Biochemist: The target is the XisI protein from Nostocales: MDKLEKYRQIIVSIVEKHAKYKPSHGRIEALSICDQESDNYLLMDTGWDKTGRVHAVVFHVRIIDSKIYIEWDGTERGITTHIGT
The starting antibody Fv is: VH: QVQLQESGPGLVKPSETLSLTCTVSGGSIDSVLDQWGWIRQPPGKGLEWIGSILSVEVTFYNPSLKSRVTISVDTSKNQFSLKMNSMTAADTAVYYCARAEPLVKGSILFLTGIIFDYWGQGTLVTVSS VL: QSALTQPPSVSGAPGQRVAISCTGSSAYIGAGNYVHWYQQLPRTAPKLLIYGNTNRPSGVPDRFSGSQSGTSASLVITGLQPEDEADYFCQSTNSSSGHSVFGTGTKVTVL

The two are predicted to dock like this:
């Protein structure tokens, strides 16, 4: 398994695990969206709550030119721990 | 903040298996991009990386030790563990557990560019009959 | 043999400048591979000193600086203090294998 394919498998595992541990609230669900053809990896909340439509990217990671980009991190804790904080 | 503590036997007989556990407090081991590592240091010598594990159970092992090392994670106990088979006198060392964070520069994640930012106190393991 | 080589020792008087080299291959230094540095005071665990070639974590004095050029990295201590007497290790990870390695270590002696 080459380096890039190993990274894809790690990222897919992370998105899927994070989706499993996110609490569900009735009509809101977490969707893992992993498209290896375009190298886009997302976790989304979708559904309805008391205030209306919920449709939000929780986090978004891309691979472009063999580099891993954190495109969006909407998690409370962050995907990584920051040094010195 | 995050604290790590090694636990396990201080004395192991030759050919036996070492089992160490690292207990993490003040933070969650279930951080999805951090790695949890084992590093050892023979008395008076340098640091040797043994291996690391992501909470999704992907492992990286020092190739010189890989045949006899297993690292595992137990997220329910907030612990990770080291098992090392076929111990010899050359394996006598202080064993450290550590948290490893990937390097982030701007929006770019260097998934394997790991930085050991928190270390346990270390535990001496002596291999002797 | 470690893939990262450091001088076994360096020394300086208080207030002086010392430099510690860390030399490897492009599999470990340069080309997207970053060097981190650790200080180990006697009978204690290592402590992160520099990360990503040049960055100081909070609490590390600015007399410690790091750099990288080619397949070498360097840690410089200016204004050397008695409490800087310690062992210093570089570390990096091969980006292809995920294998991490520590340098051979350098003892800094304050005269």
């Amino acid at each position: 398994m080459d380096k890039l394919e190993k990274y894809r498998q790690i990222i897919v595992s992370i998105v899927e695990k994070h989706a499993k541990y996110k609490p569900s609230h009735g009509r809101i669900e977490a969707l893992s969206i992993c498209d290896q053809e375009s190298d886009n990896y997302l976790l989304m909340d979708t559904g309805w709550d008391k205030t209306g439509r919920v449709h939000a990217v929780v986090f978004h990671v891309r691979i472009i030119d063999s580099k891993i980009y954190i495109e969006w991190d909407g998690t409370e804790r962050g995907i990584t721990t920051h040094i010195g904080t | 903040q995050v604290q790590l503590q090694e636990s396990g036997p201080g004395l192991v007989k030759p050919s036996e298996t070492l089992s160490l556990t690292c207990t993490v407090s003040g933070g969650s081991i279930d951080s999805v991009l951090d790695q949890w590592g084992w590093i050892r240091q023979p008395p008076g010598k340098g640091l040797e990386w043994i291996g690391s594990i992501l909470s999704v159970e992907v492992t990286f092992y020092n190739p010189s030790l890989k045949s006899r090392v297993t690292i595992s994670v137990d997220t329910s106990k907030n612990q990770f563990s080291l098992k090392m088979n076929s111990m010899t006198a050359a394996d006598t060392a202080v064993y450290y557990c550590a948290r490893a964070e990937p390097l982030v520069k701007g929006s770019i994640l260097f998934l394997t560019g790991i930085i050991f930012d928190y270390w346990g106190q270390g535990t001496l393991v002596t291999v002797s009959s | 043999q470690s893939a990262l080589t450091q001088p076994p020792s360096v020394s300086g008087a208080p207030g002086q400048r010392v430099a510690i080299s860390c030399t490897g291959s492009s599999a470990y230094i340069g080309a997207g591979n970053y060097v981190h540095w650790y200080q180990q005071l006697p009978r204690t665990a290592p402590k992160l000193l520099i990360y990503g070639n040049t960055n100081r974590p909070s609490g590390v004095p600015d007399r410690f600086s790091g750099s990288q050029s080619g397949t070498s990295a360097s840690l410089v201590i200016t204004g050397l203090q008695p409490e800087d007497e310690a062992d210093y290790f570089c570390q990096s990870t091969n980006s292809s294998s995920g294998h991490s390695v520590f340098g051979t270590g350098t003892k800094v002696t304050v005269l």
Where is the site?

Structural biologist: It spans a helical stretch of the target from K3 to H18, a strand from K67 to I70, and a loop from R77 to T85. All structures and binding changes here come from computation, not measurement. HC and LC mark the binder's heavy and light chains, each numbered sequentially, and residues without that prefix are the target's.

Biochemist: What does the first trial, HC E101R, do?

Structural biologist: It is predicted to be deleterious. In CDR-H3, HC E101 lies against T81, H82 and I83 and hydrogen-bonds to the backbone of the latter two. Arginine only grazes H82, and the binder shifts. It cannot accept hydrogen bonds as a carboxylate does, which may contribute.

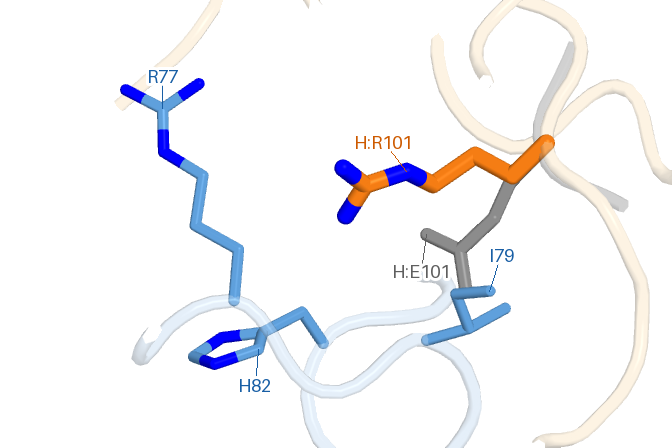
HC E101R near target R77, I79 and H82, with the old binder overlaid on the new pose (old side chain gray, new orange, target blue). In every panel, a dashed line is a polar contact in that particular model; the description keeps to bonds found in a majority of the models.

Biochemist: And HC L111F, further along that loop?

Structural biologist: That is computed to be strongly unfavorable. The leucine nestles among Y7, I10 and I68, between helix and strand. Phenylalanine yields no reliable model of the complex, so I can only infer that a rigid ring fits poorly there.

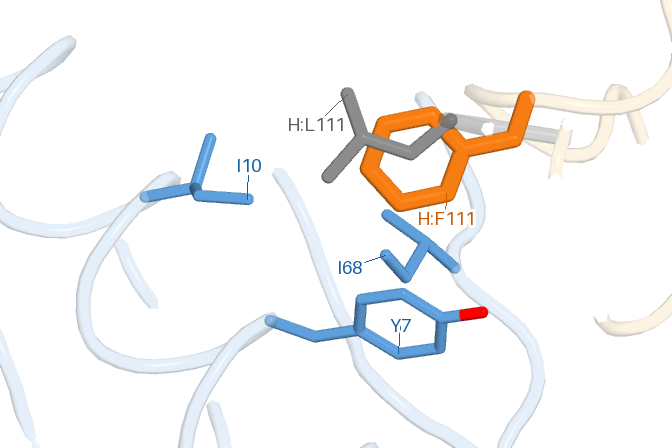
HC L111F with target Y7, I10 and I68.

Biochemist: What about HC L111Y?

Structural biologist: It too is predicted to be severely deleterious, with no dependable placement of the binder. Adding a hydroxyl rescues nothing, which points to the ring's size or shape as the shared problem.

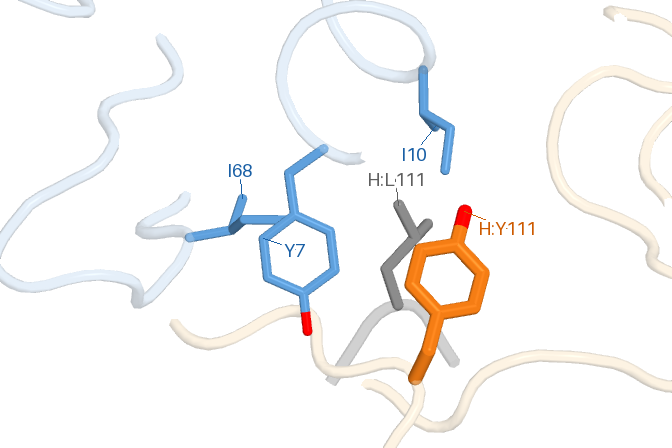
HC L111Y with target Y7, I10 and I68.

Biochemist: Suppose HC L111F comes with LC S95N and LC S96R.

Structural biologist: The combination is computed to be highly unfavorable. In CDR-L3, LC S95 hydrogen-bonds to K3 and, through its backbone, to Y7, while LC S96 brushes K3. The variant's pose is uncertain, and since the phenylalanine alone does similar damage, we learn little about the LC replacements.

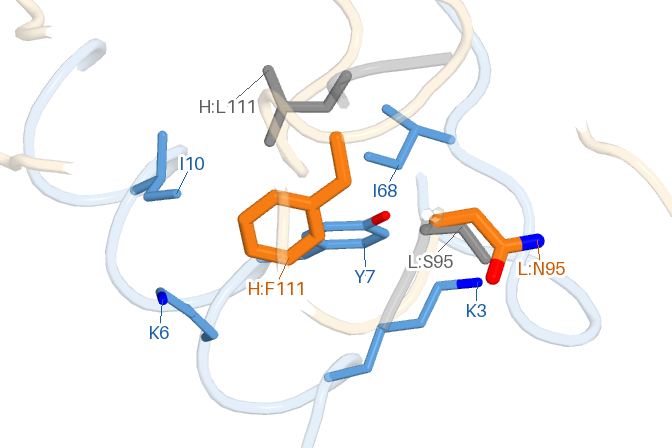
HC L111F and LC S95N overlaid on the earlier pose, near target K3, K6, Y7, I10 and I68.

Biochemist: How does HC L109Y fare?

Structural biologist: It is predicted to be strongly deleterious. HC L109 pairs its backbone with I68 and rests its side chain against I68 and I70. No trustworthy pose emerges with tyrosine, whose bulk may prevent that close approach to the strand.

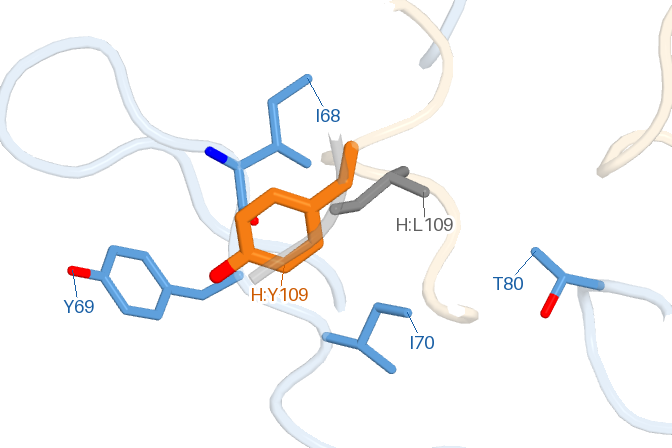
HC L109Y overlaid on the earlier pose, beside target I68, Y69, I70 and T80.

Biochemist: What of HC E101T with LC S95K and LC S96D?

Structural biologist: Together they are computed to be unfavorable. HC T101 trades the glutamate's contacts along T81 to I83 for a hydrogen bond to R77. LC K95 loses the serine's hydrogen bonds, though the LC D96 backbone picks up Y7. The binder shifts, and no single replacement can be blamed. The starting design remains the current lead.

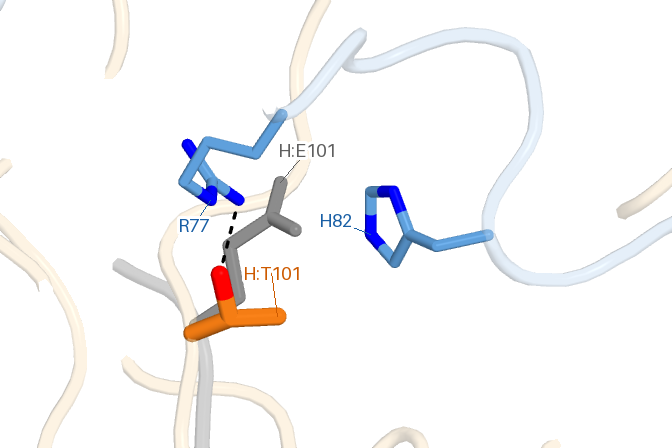
HC E101T near target R77 and H82, with the old binder overlaid on the new pose.

Biochemist: What happens with HC V32L in CDR-H1?

Structural biologist: It is predicted to be beneficial and becomes the current lead. Valine touches I14 and I79, and leucine keeps both while reaching H18 and F59. The longer side chain probably fills this largely hydrophobic patch better, although HC L33 loses I14 and HC L54 loses I10.

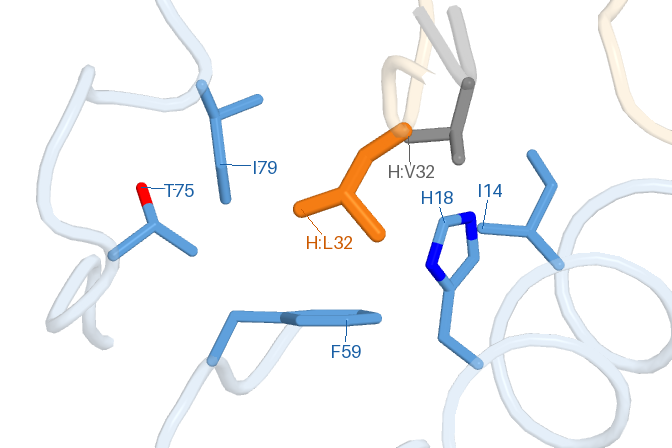
HC V32L among target I14, H18, F59, T75 and I79.

Biochemist: And HC L33F next door?

Structural biologist: That is computed to be unfavorable, so it is dropped. The leucine leans on I79, whereas the ring lies against F59, V61, I70 and D73. HC V104 loses I70, and the backbone bond to I70 passes from HC S107 to HC I108. In this setting the ring may be crowding CDR-H3.

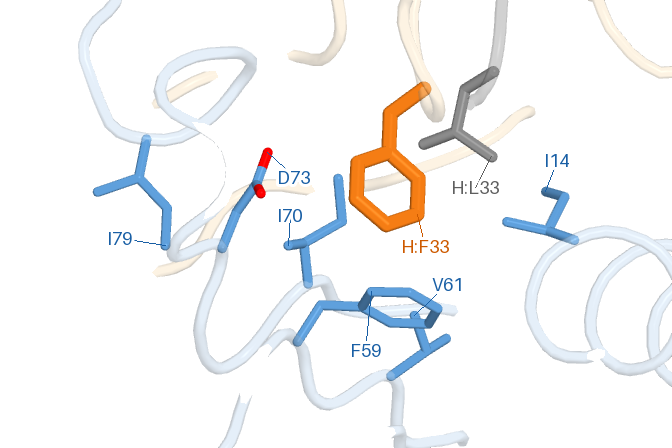
HC L33F with target I14, F59, V61, I70, D73 and I79.

Biochemist: What about HC S107D, HC D117E and LC S58N together?

Structural biologist: The set is predicted to be deleterious. HC S107 pairs its backbone with I70, but aspartate instead lies against K67 and Y69. The other positions have at most faint contact before and after. The binder moves and HC D30 loses its salt bridge to K17. Those lost bonds could explain the decline, though the replacements cannot be separated.

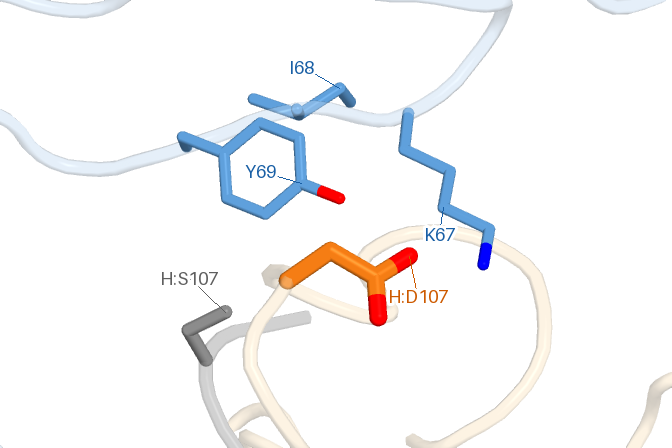
HC S107D beside target K67, I68 and Y69, with the old binder overlaid on the new pose.

Biochemist: And HC V58I with HC E101Q and HC T112D?

Structural biologist: They are predicted to be neutral and are not kept. HC I58 has less contact with I10 than valine does. HC Q101 still hydrogen-bonds to T81 and adds I83, and HC D112 keeps the threonine's hold on Y7 while forming a salt bridge to K3. However, LC S95 loses its bonds to K3 and Y7, so gains and losses may cancel.

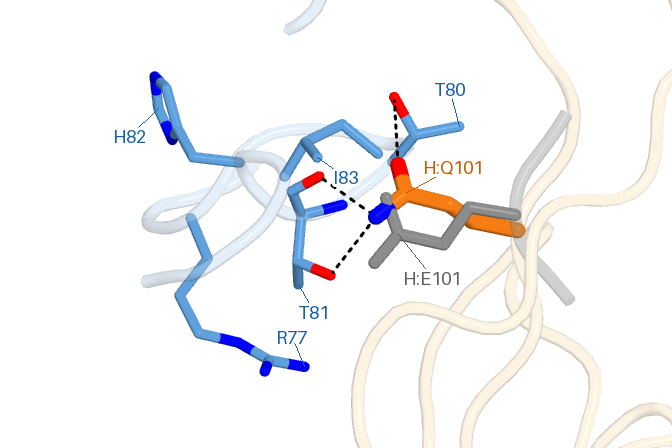
HC E101Q with target R77, T80, T81, H82 and I83.

Biochemist: What do HC L32D, HC E101T and HC V104L do?

Structural biologist: This trial is computed to be favorable, and all three enter the current lead. HC D32 gives up F59 but stays against I14, H18 and I79, adding a salt bridge to K17 and a hydrogen bond to H18. HC T101 loses the glutamate's bond to T81, while HC D34 gains one as the pose shifts. HC L104 keeps T80 and exchanges I70 for H82. A carboxylate suits the lysine and histidine bordering the hydrophobic patch, but its own contribution is not isolated.

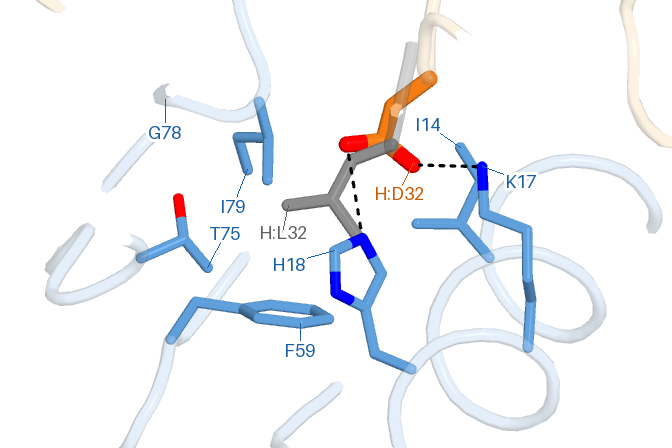
HC L32D with target I14, K17, H18, F59, T75, G78 and I79.

Biochemist: How about HC T59H in CDR-H2?

Structural biologist: It is predicted to be severely deleterious. The threonine's backbone hydrogen-bonds to K6, while histidine makes no lasting contact. The binder shifts, parting HC V56 from I10. Since the lost bond uses the backbone, the side chain may act indirectly, by supporting the loop's shape.

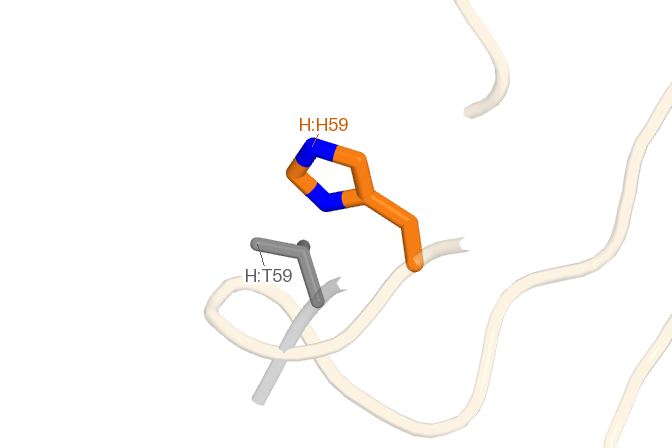
HC T59H, with no target residue close enough to draw.

Biochemist: What does HC L33F do in the current lead?

Structural biologist: Here it is predicted to be beneficial, and it is carried forward. The leucine touches I14, and the ring extends that to I10, I11 and I79, a cluster of isoleucines well suited to a large nonpolar group. Earlier, the same replacement faced F59 and I70. The intervening replacements and altered pose apparently let it settle against the helix instead.

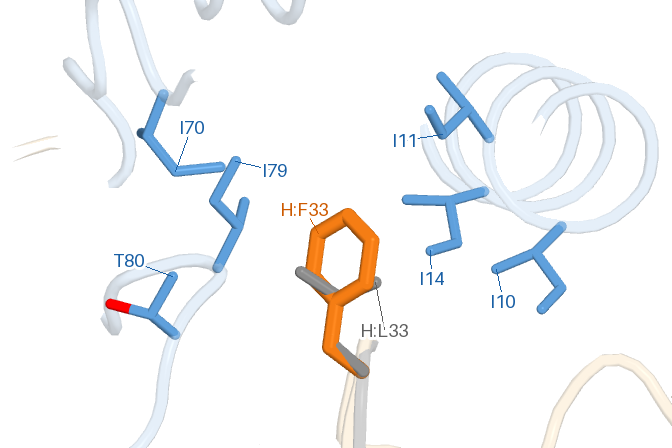
HC L33F among target I10, I11, I14, I70, I79 and T80.

Biochemist: And HC S28Q, HC T112Y and LC Y51V?

Structural biologist: They are computed to be strongly unfavorable. HC Q28 makes firmer contact with R77, as HC Y112 does with K3 and Y7, but the smaller LC V51 hardly reaches I83, which the framework tyrosine covers. HC D30 switches its salt bridge from K17 to R77, and HC F33 leaves I10. The new contacts seem not to repay these losses, whichever replacement causes them.

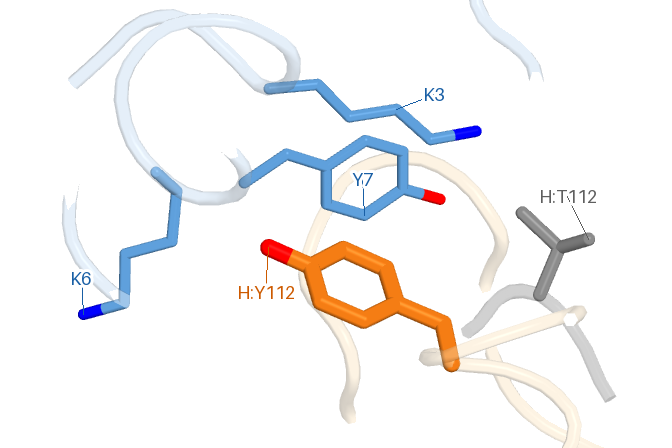
HC T112Y with target K3, K6 and Y7.

Biochemist: What about HC S107I alone?

Structural biologist: It is predicted to be highly deleterious. Isoleucine rests against Y69, but the backbone pairing with I70 disappears, and the pose shifts, taking HC F33 from I10 and I11 toward F59, V61 and I70. The aspartate variant also loses that pairing, suggesting that a small serine helps the backbone align with the strand.

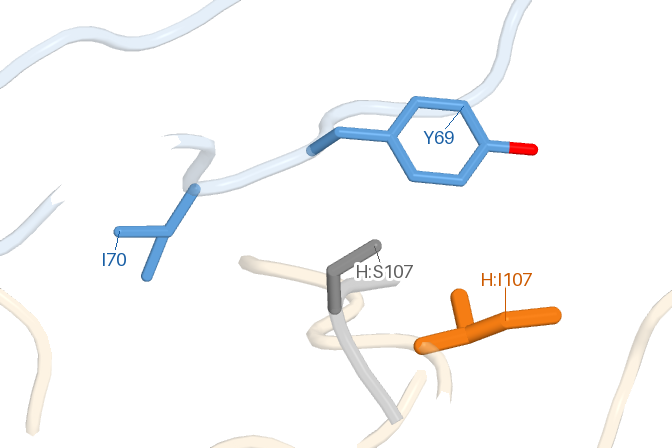
HC S107I beside target Y69 and I70.

Biochemist: And LC S95T?

Structural biologist: That is predicted to be neutral, leaving the current lead unchanged. Both residues hydrogen-bond to K3 through their backbone, so the extra methyl group probably matters little.

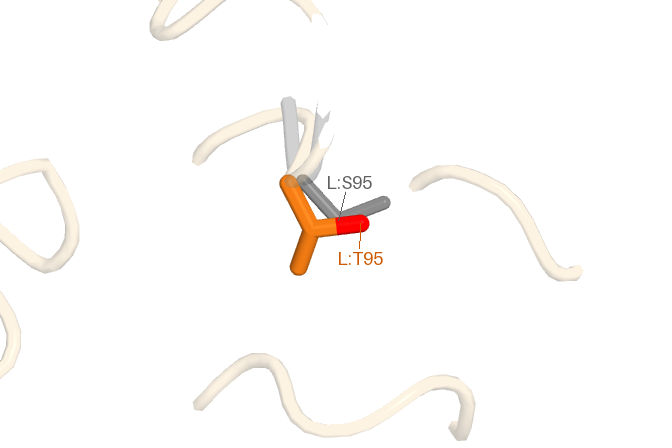
LC S95T, with no target residue close enough to draw.

Biochemist: What does HC L111I give?

Structural biologist: It is also predicted to be neutral and is not adopted. Isoleucine keeps I68 and swaps Y7 for I10. Set beside the aromatic variants, this suggests the space accepts an aliphatic side chain of leucine's size.

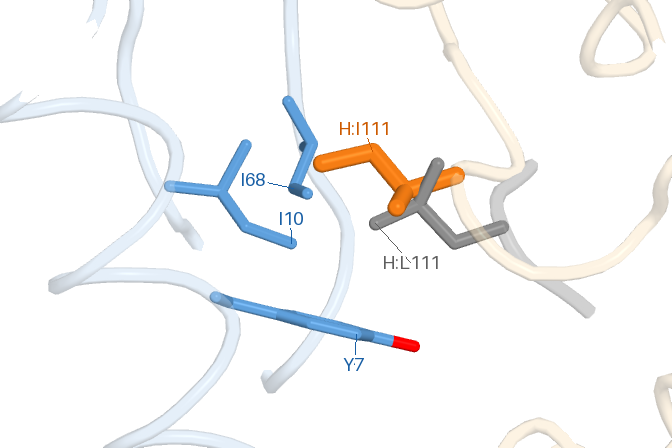
HC L111I with target Y7, I10 and I68.

Biochemist: And HC D30S with HC I115K and LC Y51Q?

Structural biologist: That is computed to be strongly unfavorable. HC D30 forms a salt bridge to K17, while HC I115 and LC Y51 both cover I83. The variant has no reliable pose. Removing the charge pair and putting polar groups beside I83 are both plausible causes.

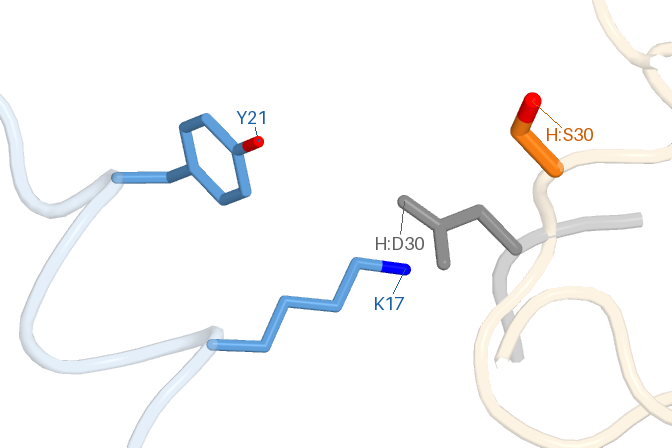
HC D30S near target K17 and Y21.

Biochemist: Which design comes out best overall?

Structural biologist: The one with HC V32D, HC L33F, HC E101T and HC V104L. Its modelled interface is confident, and it is predicted to bind far better than the starting design: VH: QVQLQESGPGLVKPSETLSLTCTVSGGSIDSDFDQWGWIRQPPGKGLEWIGSILSVEVTFYNPSLKSRVTISVDTSKNQFSLKMNSMTAADTAVYYCARATPLLKGSILFLTGIIFDYWGQGTLVTVSS VL: QSALTQPPSVSGAPGQRVAISCTGSSAYIGAGNYVHWYQQLPRTAPKLLIYGNTNRPSGVPDRFSGSQSGTSASLVITGLQPEDEADYFCQSTNSSSGHSVFGTGTKVTVL

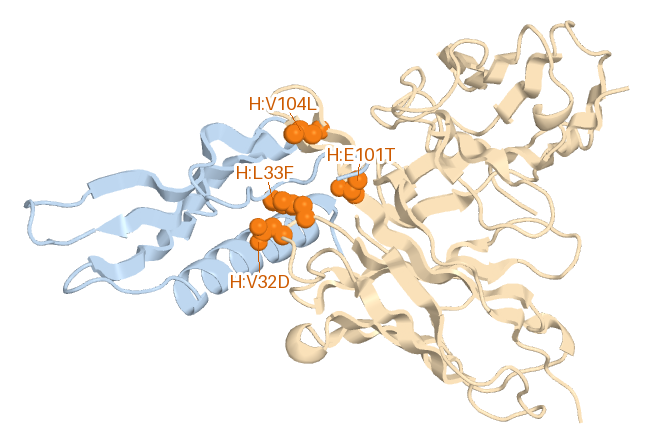
The final complex, with the target pale blue, the binder pale orange and side chains that differ from the start as orange spheres.

Biochemist: So what does this target want from a binder?

Structural biologist: Along the helix, the predictions favor acidic residues at HC 30 and 32 facing K17, with HC D32 also bonding to H18. They favor phenylalanine at HC 33, provided its surroundings direct it toward I10, I11, I14 and I79. Nonpolar HC L54, V56, V58 and F60 line the helix too, and threonine is preferred to histidine at HC 59.

At the strand, they favor serine at HC 107 and leucine at HC 109, whose backbones pair with I70 and I68, and leucine or isoleucine at HC 111. At the loop, the best model has HC D34 bonding to T81 and HC I115 and LC Y51 covering I83, though these are never tested singly.

The predictions argue against the aromatic rings tried at HC 109 and 111, arginine at HC 101, and replacements that disrupt the strand pairing or pull the binder away from K17.